# Side-chain changes in an antibody Fv against a bacterial glutathione S-transferase N-terminal domain

The site on this bacterial glutathione S-transferase N-terminal domain-containing protein poses a problem of mixed chemistry. Its loops and helices place acidic and basic side chains beside prolines and aromatic rings, so a binder must cover nonpolar surface without stranding charges. All structures and binding outcomes here were computed, and none was measured.

Target sequence: MLELYQFEECPYSTQVRLKMSEWEIDYVLRNVSKLKPKRRRLKKVSGQTGVPTLIDSGRNVIIPGDEKKIIAYLRKHYRPTSIY

Starting Fv: VH: EVQLVESGGGLVQPGGSLRLSCAASGFSLSYYAMHWVRQAPGKGLEWVAVIDDDGVPLAYADSVKGRFTISADTSKNTAYLQMNSLRAEDTAVYYCARTMDESYPILEYWGQGTLVTVSS VL: DIQMTQSPSSLSASVGDRVTITCRASQDVLNFFAWYQQKPGKAPKLLIYSASKLQSGVPSRFSGSGSGTDFTLTISSLQPEDFATYYCQQNFSRSSTFGQGTKVEIK

Folding the sequences together gives this model.
């Protein structure tokens, strides 16, 4: 299961959401506060408070606070082929 | 009440180094990303670098990559720009700026700027 | 990098005129876009964020519109204090970029 920790106004989170939409990837959206100290759940599950953070529980992967790395990971493991 | 004060600018020869400081007051650097933006005399604004609120450099402009290093010391509430291998085209007023709340790249508060002149 | 192109580079207008400045991004930046005002010898001041939202303390004669690649700053009735240079900025990428600026001169 893919989970994306983010807040809606974050442009870096938006870059990830746009790619997940383009590549038709299902995920659970996990909203956090704009204020890093209030991101207690994200701190507990990932050990840090940066967004976007991707958690792939099916693969035991956490990609904290780096939209470029998240997109590269999704491209490698979840991008569908364009061939029928 | 939010204030940003840049310092450390001056005259330096090509190939030299300077370190700029951005002393913040009225807020904690541990909650906001900080940016450096520069403006050459008579020219427009050029974004330079950004550091996350946990002191991690996030990005640099291509024109400064490998030469400039952004850093922060949260215990001193101060951001820094270490500028090495300076060139004439680095001559500018250097501003530090703080993002709006946690909406990282919108630059709500700006310092007064510090002038860096790179000339033989 | 995302290139931001402003038009015009400069303009002259009279007090009371409606002034329009445009900015085009080289790729879609959605609404991650801001306008700044800079007066000579001063730091830039945020006017508009998220393409159309007015920053606190900015007069209502300023407005922003657009999304994607084409953005507009409008001053509905130019005032003497609006003599300044205006910059657009995309903030979709961490490597943010500014337009080259538009100088507004009062006749």
């Amino acid at each position: 299961m893919l989970e994306l920790y983010q807040f809606e106004e974050c442009p870096y989170s938006t870059q990830v959401r746009l790619k997940m939409s383009e590549w038709e990837i299902d995920y659970v959206l996990r909203n956090v506060s704009k204020l890093k100290p209030k991101r207690r759940r994200l701190k507990k599950v990932s050990g840090q408070t940066g967004v976007p953070t991707l958690i792939d529980s099916g693969r035991n992967v956490i990609i904290p606070g780096d939209e470029k790395k998240i997109i590269a990971y999704l491209r490698k493991h979840y991008r569908p082929t364009s061939i029928y | 009440e939010v204030q940003l004060v840049e310092s450390g600018g001056g005259l330096v020869q090509p190939g030299g180094s300077l370190r700029l400081s951005c002393a913040a007051s009225g807020f904690s650097l541990s909650y906001y990303a900080m940016h450096w933006v520069r403006q050459a005399p008579g020219k427009g604004l050029e974004w330079v670098a950004v550091i996350d609120d946990d002191g991690v450099p996030l990005a640099y402009a291509d024109s400064v990559k490998g030469r400039f290093t952004i850093s922060a010391d949260t215990s001193k509430n101060t951001a820094y720009l270490q500028m090495n291998s300076l060139r004439a085209e680095d001559t500018a007023v250097y501003y530090c700026a703080r993002t709006m709340d946690e909406s990282y790249p919108i630059l709500e508060y700006w310092g007064q700027g510090t002038l860096v002149t790179v000339s033989s | 990098d995302i290139q931001m192109t402003q038009s015009p580079s400069s303009l002259s207008a009279s007090v009371g005129d409606r002034v329009t400045i445009t900015c085009r991004a080289s790729q879609d930046v959605l609404n991650f876009f801001a306008w700044y005002q800079q007066k000579p010898g001063k730091a830039p001041k945020l006017l508009i964020y998220s393409a159309s939202k007015l920053q606190s303390g900015v007069p209502s004669r300023f407005s922003g519109s657009g999304s994607g690649t084409d953005f507009t700053l409008t001053i509905s009735s130019l005032q003497p204090e609006d003599f300044a240079t205006y910059y657009c900025q995309q903030n979709f990428s961490r490597s943010s970029t500014f337009g080259q600026g538009t100088k507004v001169e009062i006749k």

Binder residues are marked VH or VL and numbered sequentially along each chain; unmarked residues belong to the target. Each design was built from and compared with the working design, initially the starting Fv.

## Design 1

VL Asn91Trp and VL Phe92Ser altered CDR-L3, where the asparagine grazed Pro11 and the phenylalanine lay against Gln15 and Leu18, its backbone hydrogen-bonding to Gln15. Predicted binding was about the same, and neither change was kept. The tryptophan covered Pro11, perhaps offsetting the contacts the serine lost.

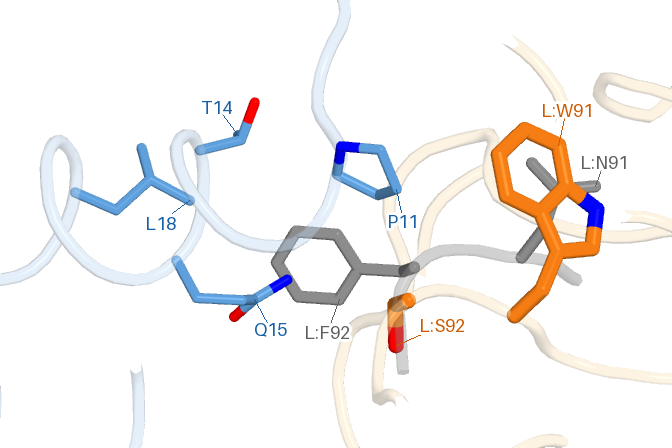
VL Asn91Trp and VL Phe92Ser near Pro11, Gln15 and Leu18, with old side chains gray, new ones orange and target residues blue. Dashes in these pictures mark polar contacts in a single prediction; a bond that most other predictions lack is treated as absent in the text.

## Design 2

VH Tyr104Thr replaced a CDR-H3 residue without a stable target contact, and VL Ser93Ala one that brushed Tyr12 and Gln15. The modelled interaction held level, so both were dropped. Each replacement behaved like its predecessor, suggesting that neither hydroxyl originally contributed much.

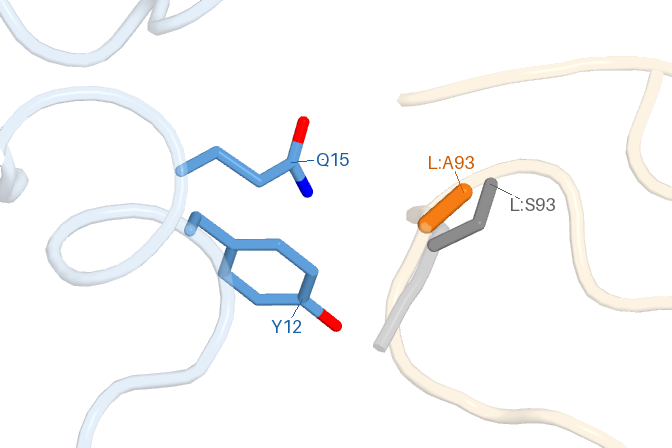
VL Ser93Ala beside Tyr12 and Gln15.

## Design 3

VH Glu102Pro removed a glutamate lying along Lys34, Leu35 and Lys36, while VL Ser93Gly trimmed the residue near Tyr12 and Gln15. The model found binding about equally likely, and the working design stood. Proline retained only Leu35 and glycine still skimmed its neighbours, so the glutamate appeared dispensable here.

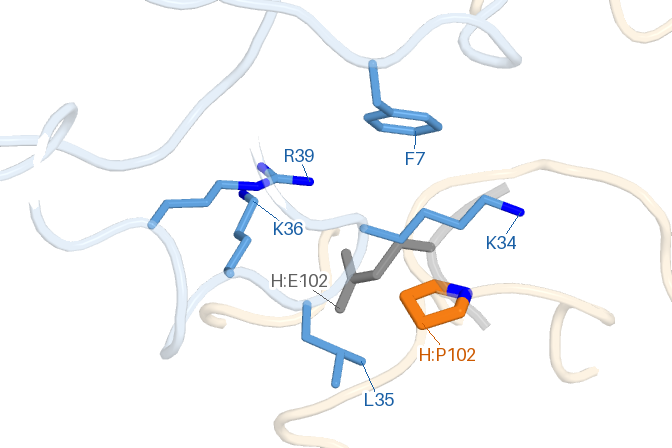
VH Glu102Pro near Lys34, Leu35 and Lys36.

## Design 4

VL Phe32Ile replaced the CDR-L1 ring resting on Cys10, Pro11 and Thr14. This design was predicted to bind more weakly and was discarded. No reliable pose emerged; a branched side chain probably covered this patch less well than a flat ring.

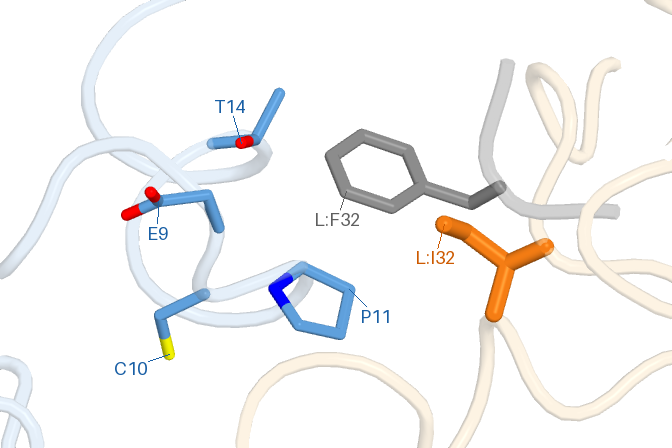
VL Phe32Ile beside Cys10, Pro11 and Thr14.

## Design 5

VL Phe32Met changed the same ring, alongside VH Tyr104Met at a position with no persistent contact. The modelled interaction got weaker, and the pair was rejected. The Fv could not be placed with confidence. Losing the ring was a plausible cause, although this design did not isolate it.

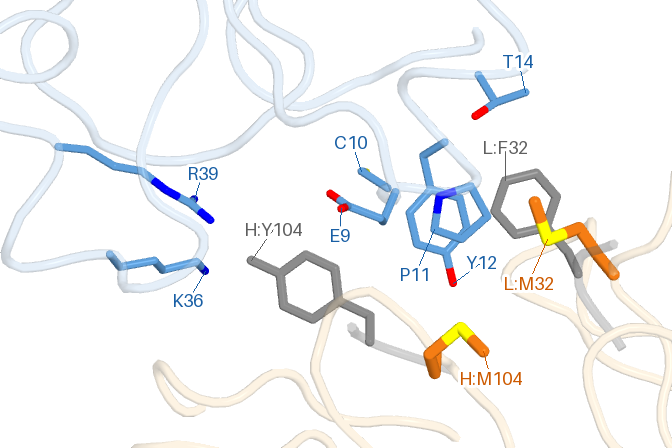
VL Phe32Met and VH Tyr104Met with Glu9, Cys10, Pro11, Tyr12 and Thr14.

## Design 6

VL Phe32Trp enlarged the ring over Pro11, and VH Tyr31Lys replaced a CDR-H1 ring touching Pro37. By the model, the result was far less likely to bind, and it was set aside. Its pose was uncertain. Tryptophan may have been too bulky, or lysine unwelcome so near Lys36.

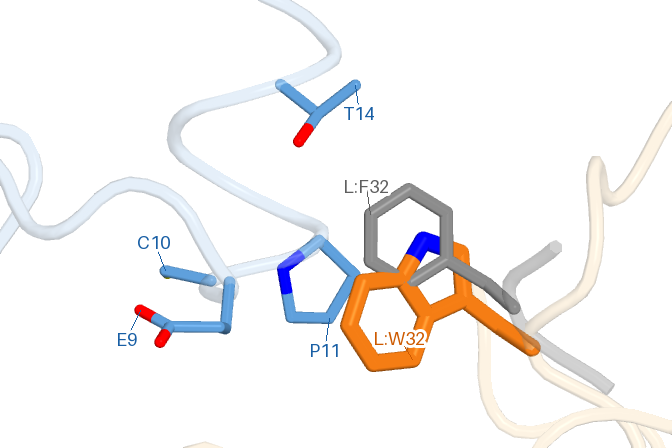
VL Phe32Trp near Cys10, Pro11 and Thr14.

## Design 7

VL Phe32Tyr added a hydroxyl to that ring, and VH Asp101Leu replaced a CDR-H3 residue lacking a steady partner. The pair was predicted to bind more tightly and entered the working design. Tyrosine preserved the contacts with Cys10, Pro11 and Thr14 and added a hydrogen bond to Thr14, whereas leucine only grazed Leu35. The hydrogen bond seemed the likelier explanation.

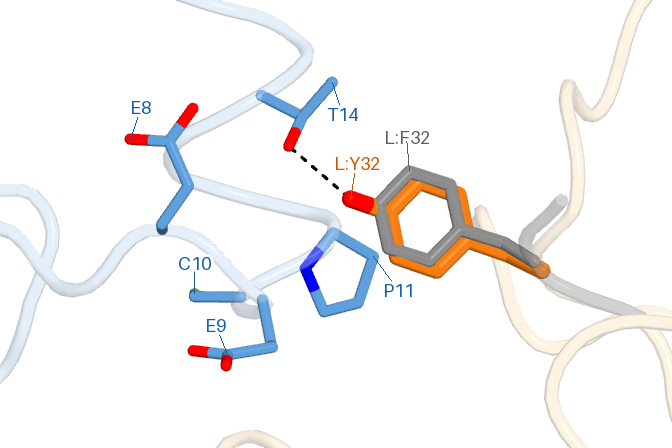
VL Phe32Tyr with Glu9, Cys10, Pro11 and Thr14.

## Design 8

VH Pro105Phe replaced a CDR-H3 proline nestled against Pro11 and Tyr12. Binding became less likely by the model, so proline stayed. Phenylalanine retained only Tyr12, and VH Glu102 lost its contact with Lys36 and a salt bridge to Arg39. The compact, rigid proline may have held the loop in position.

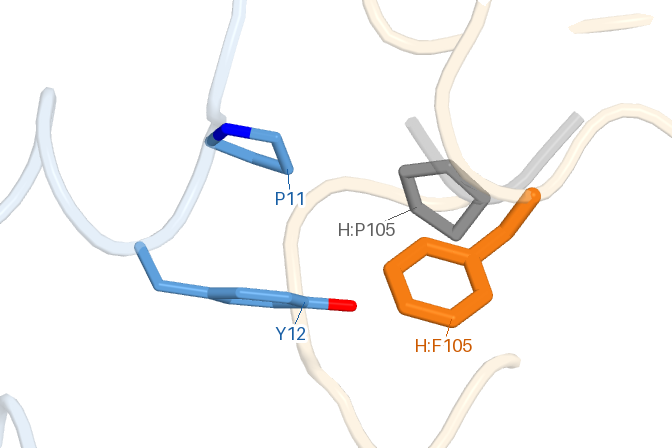
VH Pro105Phe beside Pro11 and Tyr12.

## Design 9

VL Arg94Ser removed a CDR-L3 arginine that lay against Tyr12 and formed a salt bridge with Glu67; VH Tyr104Glu replaced a ring now touching Glu9. The modelled interaction got much weaker, and neither was retained. No dependable pose was found. Both the lost salt bridge and a new acid near Glu9 could have contributed.

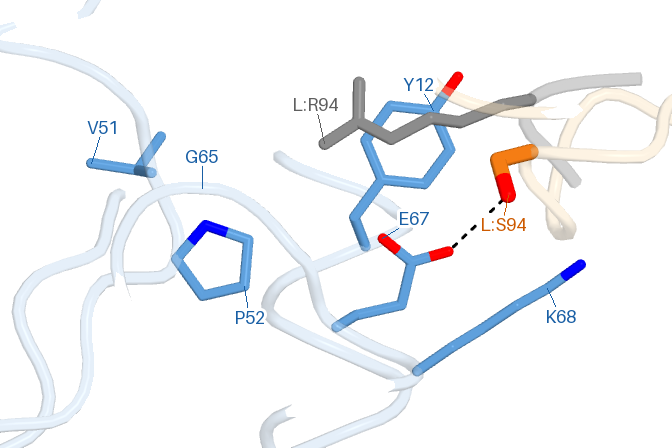
VL Arg94Ser with Tyr12, Val51 and Glu67.

## Design 10

VH Asp52Arg reversed a CDR-H2 charge paired with Lys36, and VH Ser103Leu enlarged a residue against Phe7. Predicted binding weakened, and the working design stood. Arginine hydrogen-bonded to the backbone of Pro64 and Gly65, while leucine merely brushed Phe7 and Lys34. These contacts apparently did not repay the lost salt bridge.

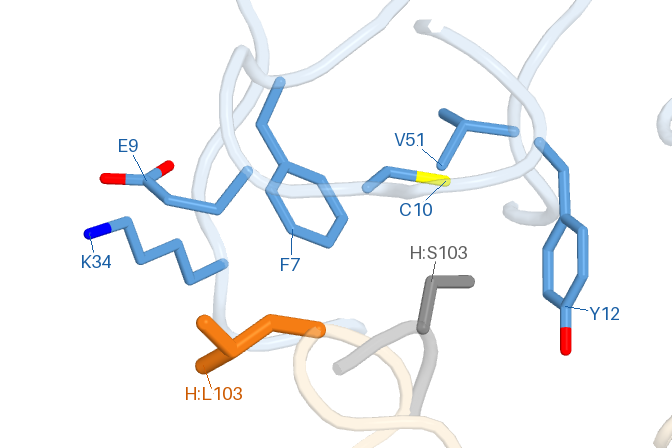
VH Ser103Leu near Phe7 and Lys34.

## Design 11

VH Leu101Asp reverted the leucine skimming Leu35, and VH Ile106Val shortened a residue with no lasting contact. The modelled interaction was essentially unchanged, and neither was adopted. Neither new residue engaged the target steadily, supporting VL Tyr32 as the main source of the gain in design 7.

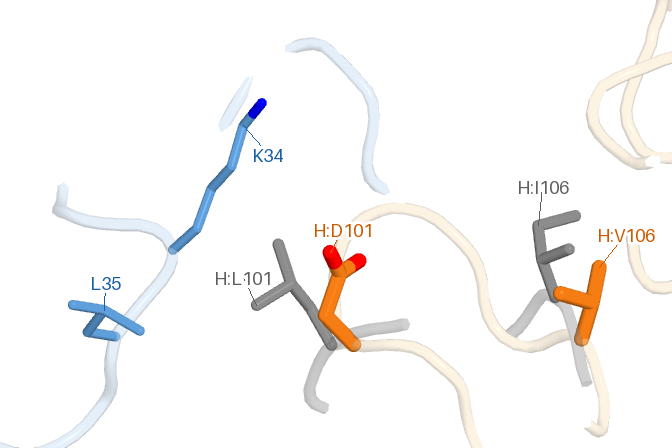
VH Leu101Asp and VH Ile106Val with Lys34 and Leu35.

## Design 12

VH Ser103Ile changed the residue against Phe7, and VL Asn91Val the one grazing Pro11. Binding was about as likely as before by the model, so both were dropped. The contacts persisted, and added hydrophobicity apparently brought nothing. Tolerance of isoleucine hinted that VH Asp52Arg caused the setback in design 10.

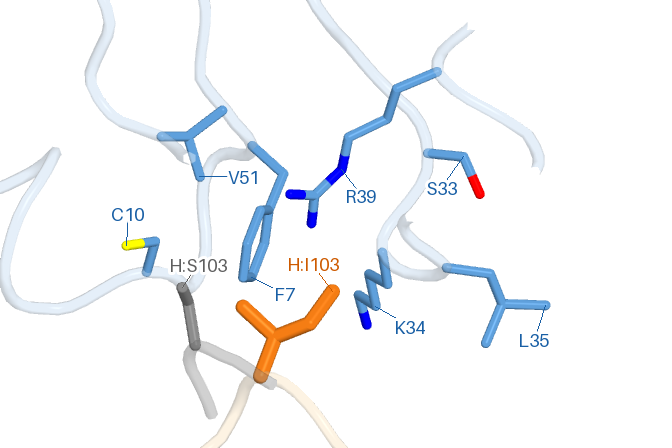
VH Ser103Ile near Phe7, Lys34 and Val51.

## Design 13

VH Gly55Tyr placed a ring at a CDR-H2 position without a stable contact. The modelled interaction got stronger, and the change joined the working design. The tyrosine found no steady partner either. VH Tyr104 gained Phe7, while VH Glu102 lost Lys36 and Arg39, so the contacts left the gain unexplained.

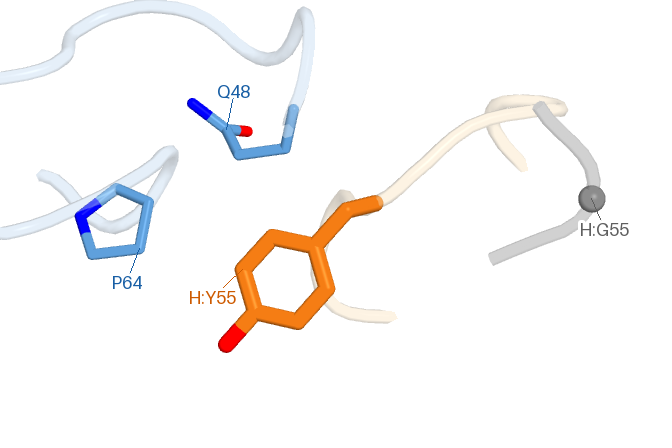
VH Gly55Tyr near Gln48 and Pro64, with the old binder laid onto the new pose.

## Design 14

VH Leu101Asp and VH Tyr104Ser removed side chains that by then touched Lys34 and Leu35, and Phe7 and Tyr12, respectively. Predicted binding held about level, and the working design remained. Both positions lost their contacts, but VH Glu102 and VH Ser103 picked up Leu35, Phe7 and Lys34, possibly compensating.

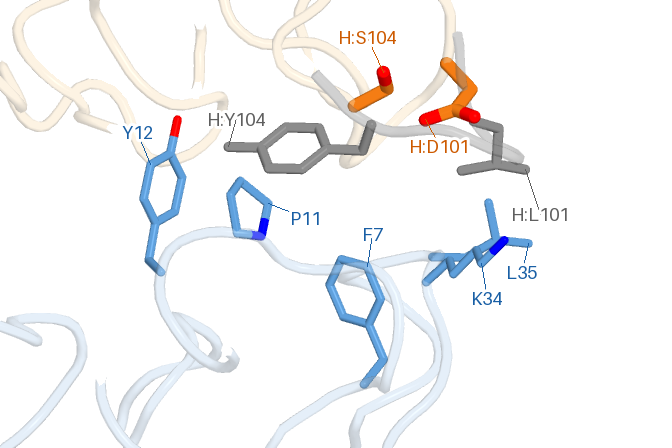
VH Leu101Asp and VH Tyr104Ser with Phe7, Tyr12, Lys34 and Leu35.

## Design 15

VL Arg94Met removed the charge paired with Glu67, and VH Tyr104Phe took the hydroxyl from the ring against Phe7 and Tyr12. This design was predicted to bind far more weakly and was rejected. Phenylalanine touched Phe7, Glu9 and Pro11; methionine retained Tyr12 but lost Glu67. Since VH position 104 had tolerated serine and threonine, the arginine's removal was the likelier cause.

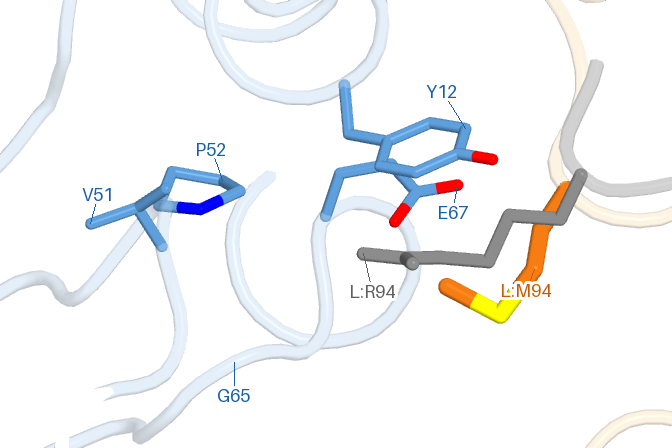
VL Arg94Met beside Tyr12 and Glu67.

## Design 16

VL Arg94Lys changed the base facing Tyr12 and Glu67, and VL Asn91Asp put an acid at the edge of Pro11. By the model, binding became much less likely, and both were discarded. Yet lysine retained Tyr12 and the salt bridge, and aspartate still grazed Pro11. Arginine's flat guanidinium group may have mattered beyond its charge, or the aspartate may have been costly to bury.

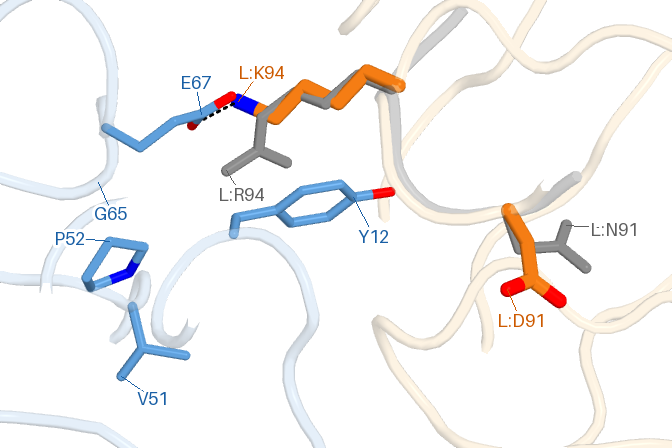
VL Arg94Lys and VL Asn91Asp with Tyr12, Val51 and Glu67.

## Design 17

VH Val56Thr and VH Leu58Lys replaced CDR-H2 residues that had no consistent target contact. Tighter binding was predicted, and both were kept. Threonine hydrogen-bonded to the Gly65 backbone, VH Pro57 met Asp66, and VH Glu102 regained Lys36 and Arg39. Lysine found no steady partner, making the threonine hydroxyl a plausible but unisolated cause.

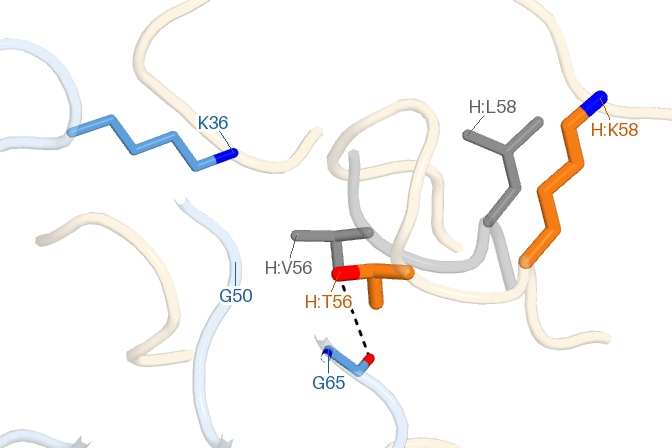
VH Val56Thr and VH Leu58Lys with Lys36, Gly50 and Gly65.

## The resulting Fv and what the predictions favor

Design 17 was the best overall, carrying VH Gly55Tyr, VH Val56Thr, VH Leu58Lys, VH Asp101Leu and VL Phe32Tyr. It was predicted to bind far more tightly than the starting Fv, although confidence in its interface was moderate.

Final Fv: VH: EVQLVESGGGLVQPGGSLRLSCAASGFSLSYYAMHWVRQAPGKGLEWVAVIDDDYTPKAYADSVKGRFTISADTSKNTAYLQMNSLRAEDTAVYYCARTMLESYPILEYWGQGTLVTVSS VL: DIQMTQSPSSLSASVGDRVTITCRASQDVLNYFAWYQQKPGKAPKLLIYSASKLQSGVPSRFSGSGSGTDFTLTISSLQPEDFATYYCQQNFSRSSTFGQGTKVEIK

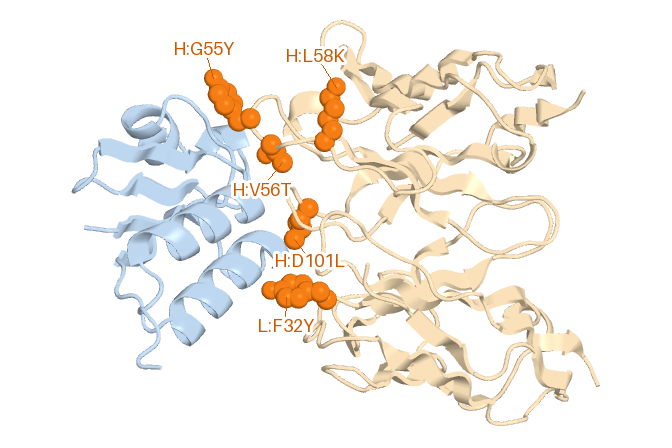
The final complex, with the target pale blue, the binder pale orange and side chains differing from the start as orange spheres.

The predictions favored tyrosine at VL 32, covering Cys10 and Pro11 and hydrogen-bonding to Thr14 and the Glu9 backbone. They also favored arginine at VL 94, against Tyr12 and Glu67, though it was never changed alone, and proline at VH 105, against Pro11 and Tyr12. In CDR-H2, the preferred arrangement had aspartates at VH 52 and VH 53 facing Lys36, a ring at VH 55 that ultimately met Gln48 and Pro64, and a small hydrogen-bonding side chain at VH 56 for the Gly65 backbone.

VL 93 and VH 101 to 104 were more permissive. The predictions argued against isoleucine at VL 32 and phenylalanine at VH 105 and, on evidence from paired changes, against methionine or tryptophan at VL 32, charge reversal at VH 52, and replacing VL Arg94, even with lysine.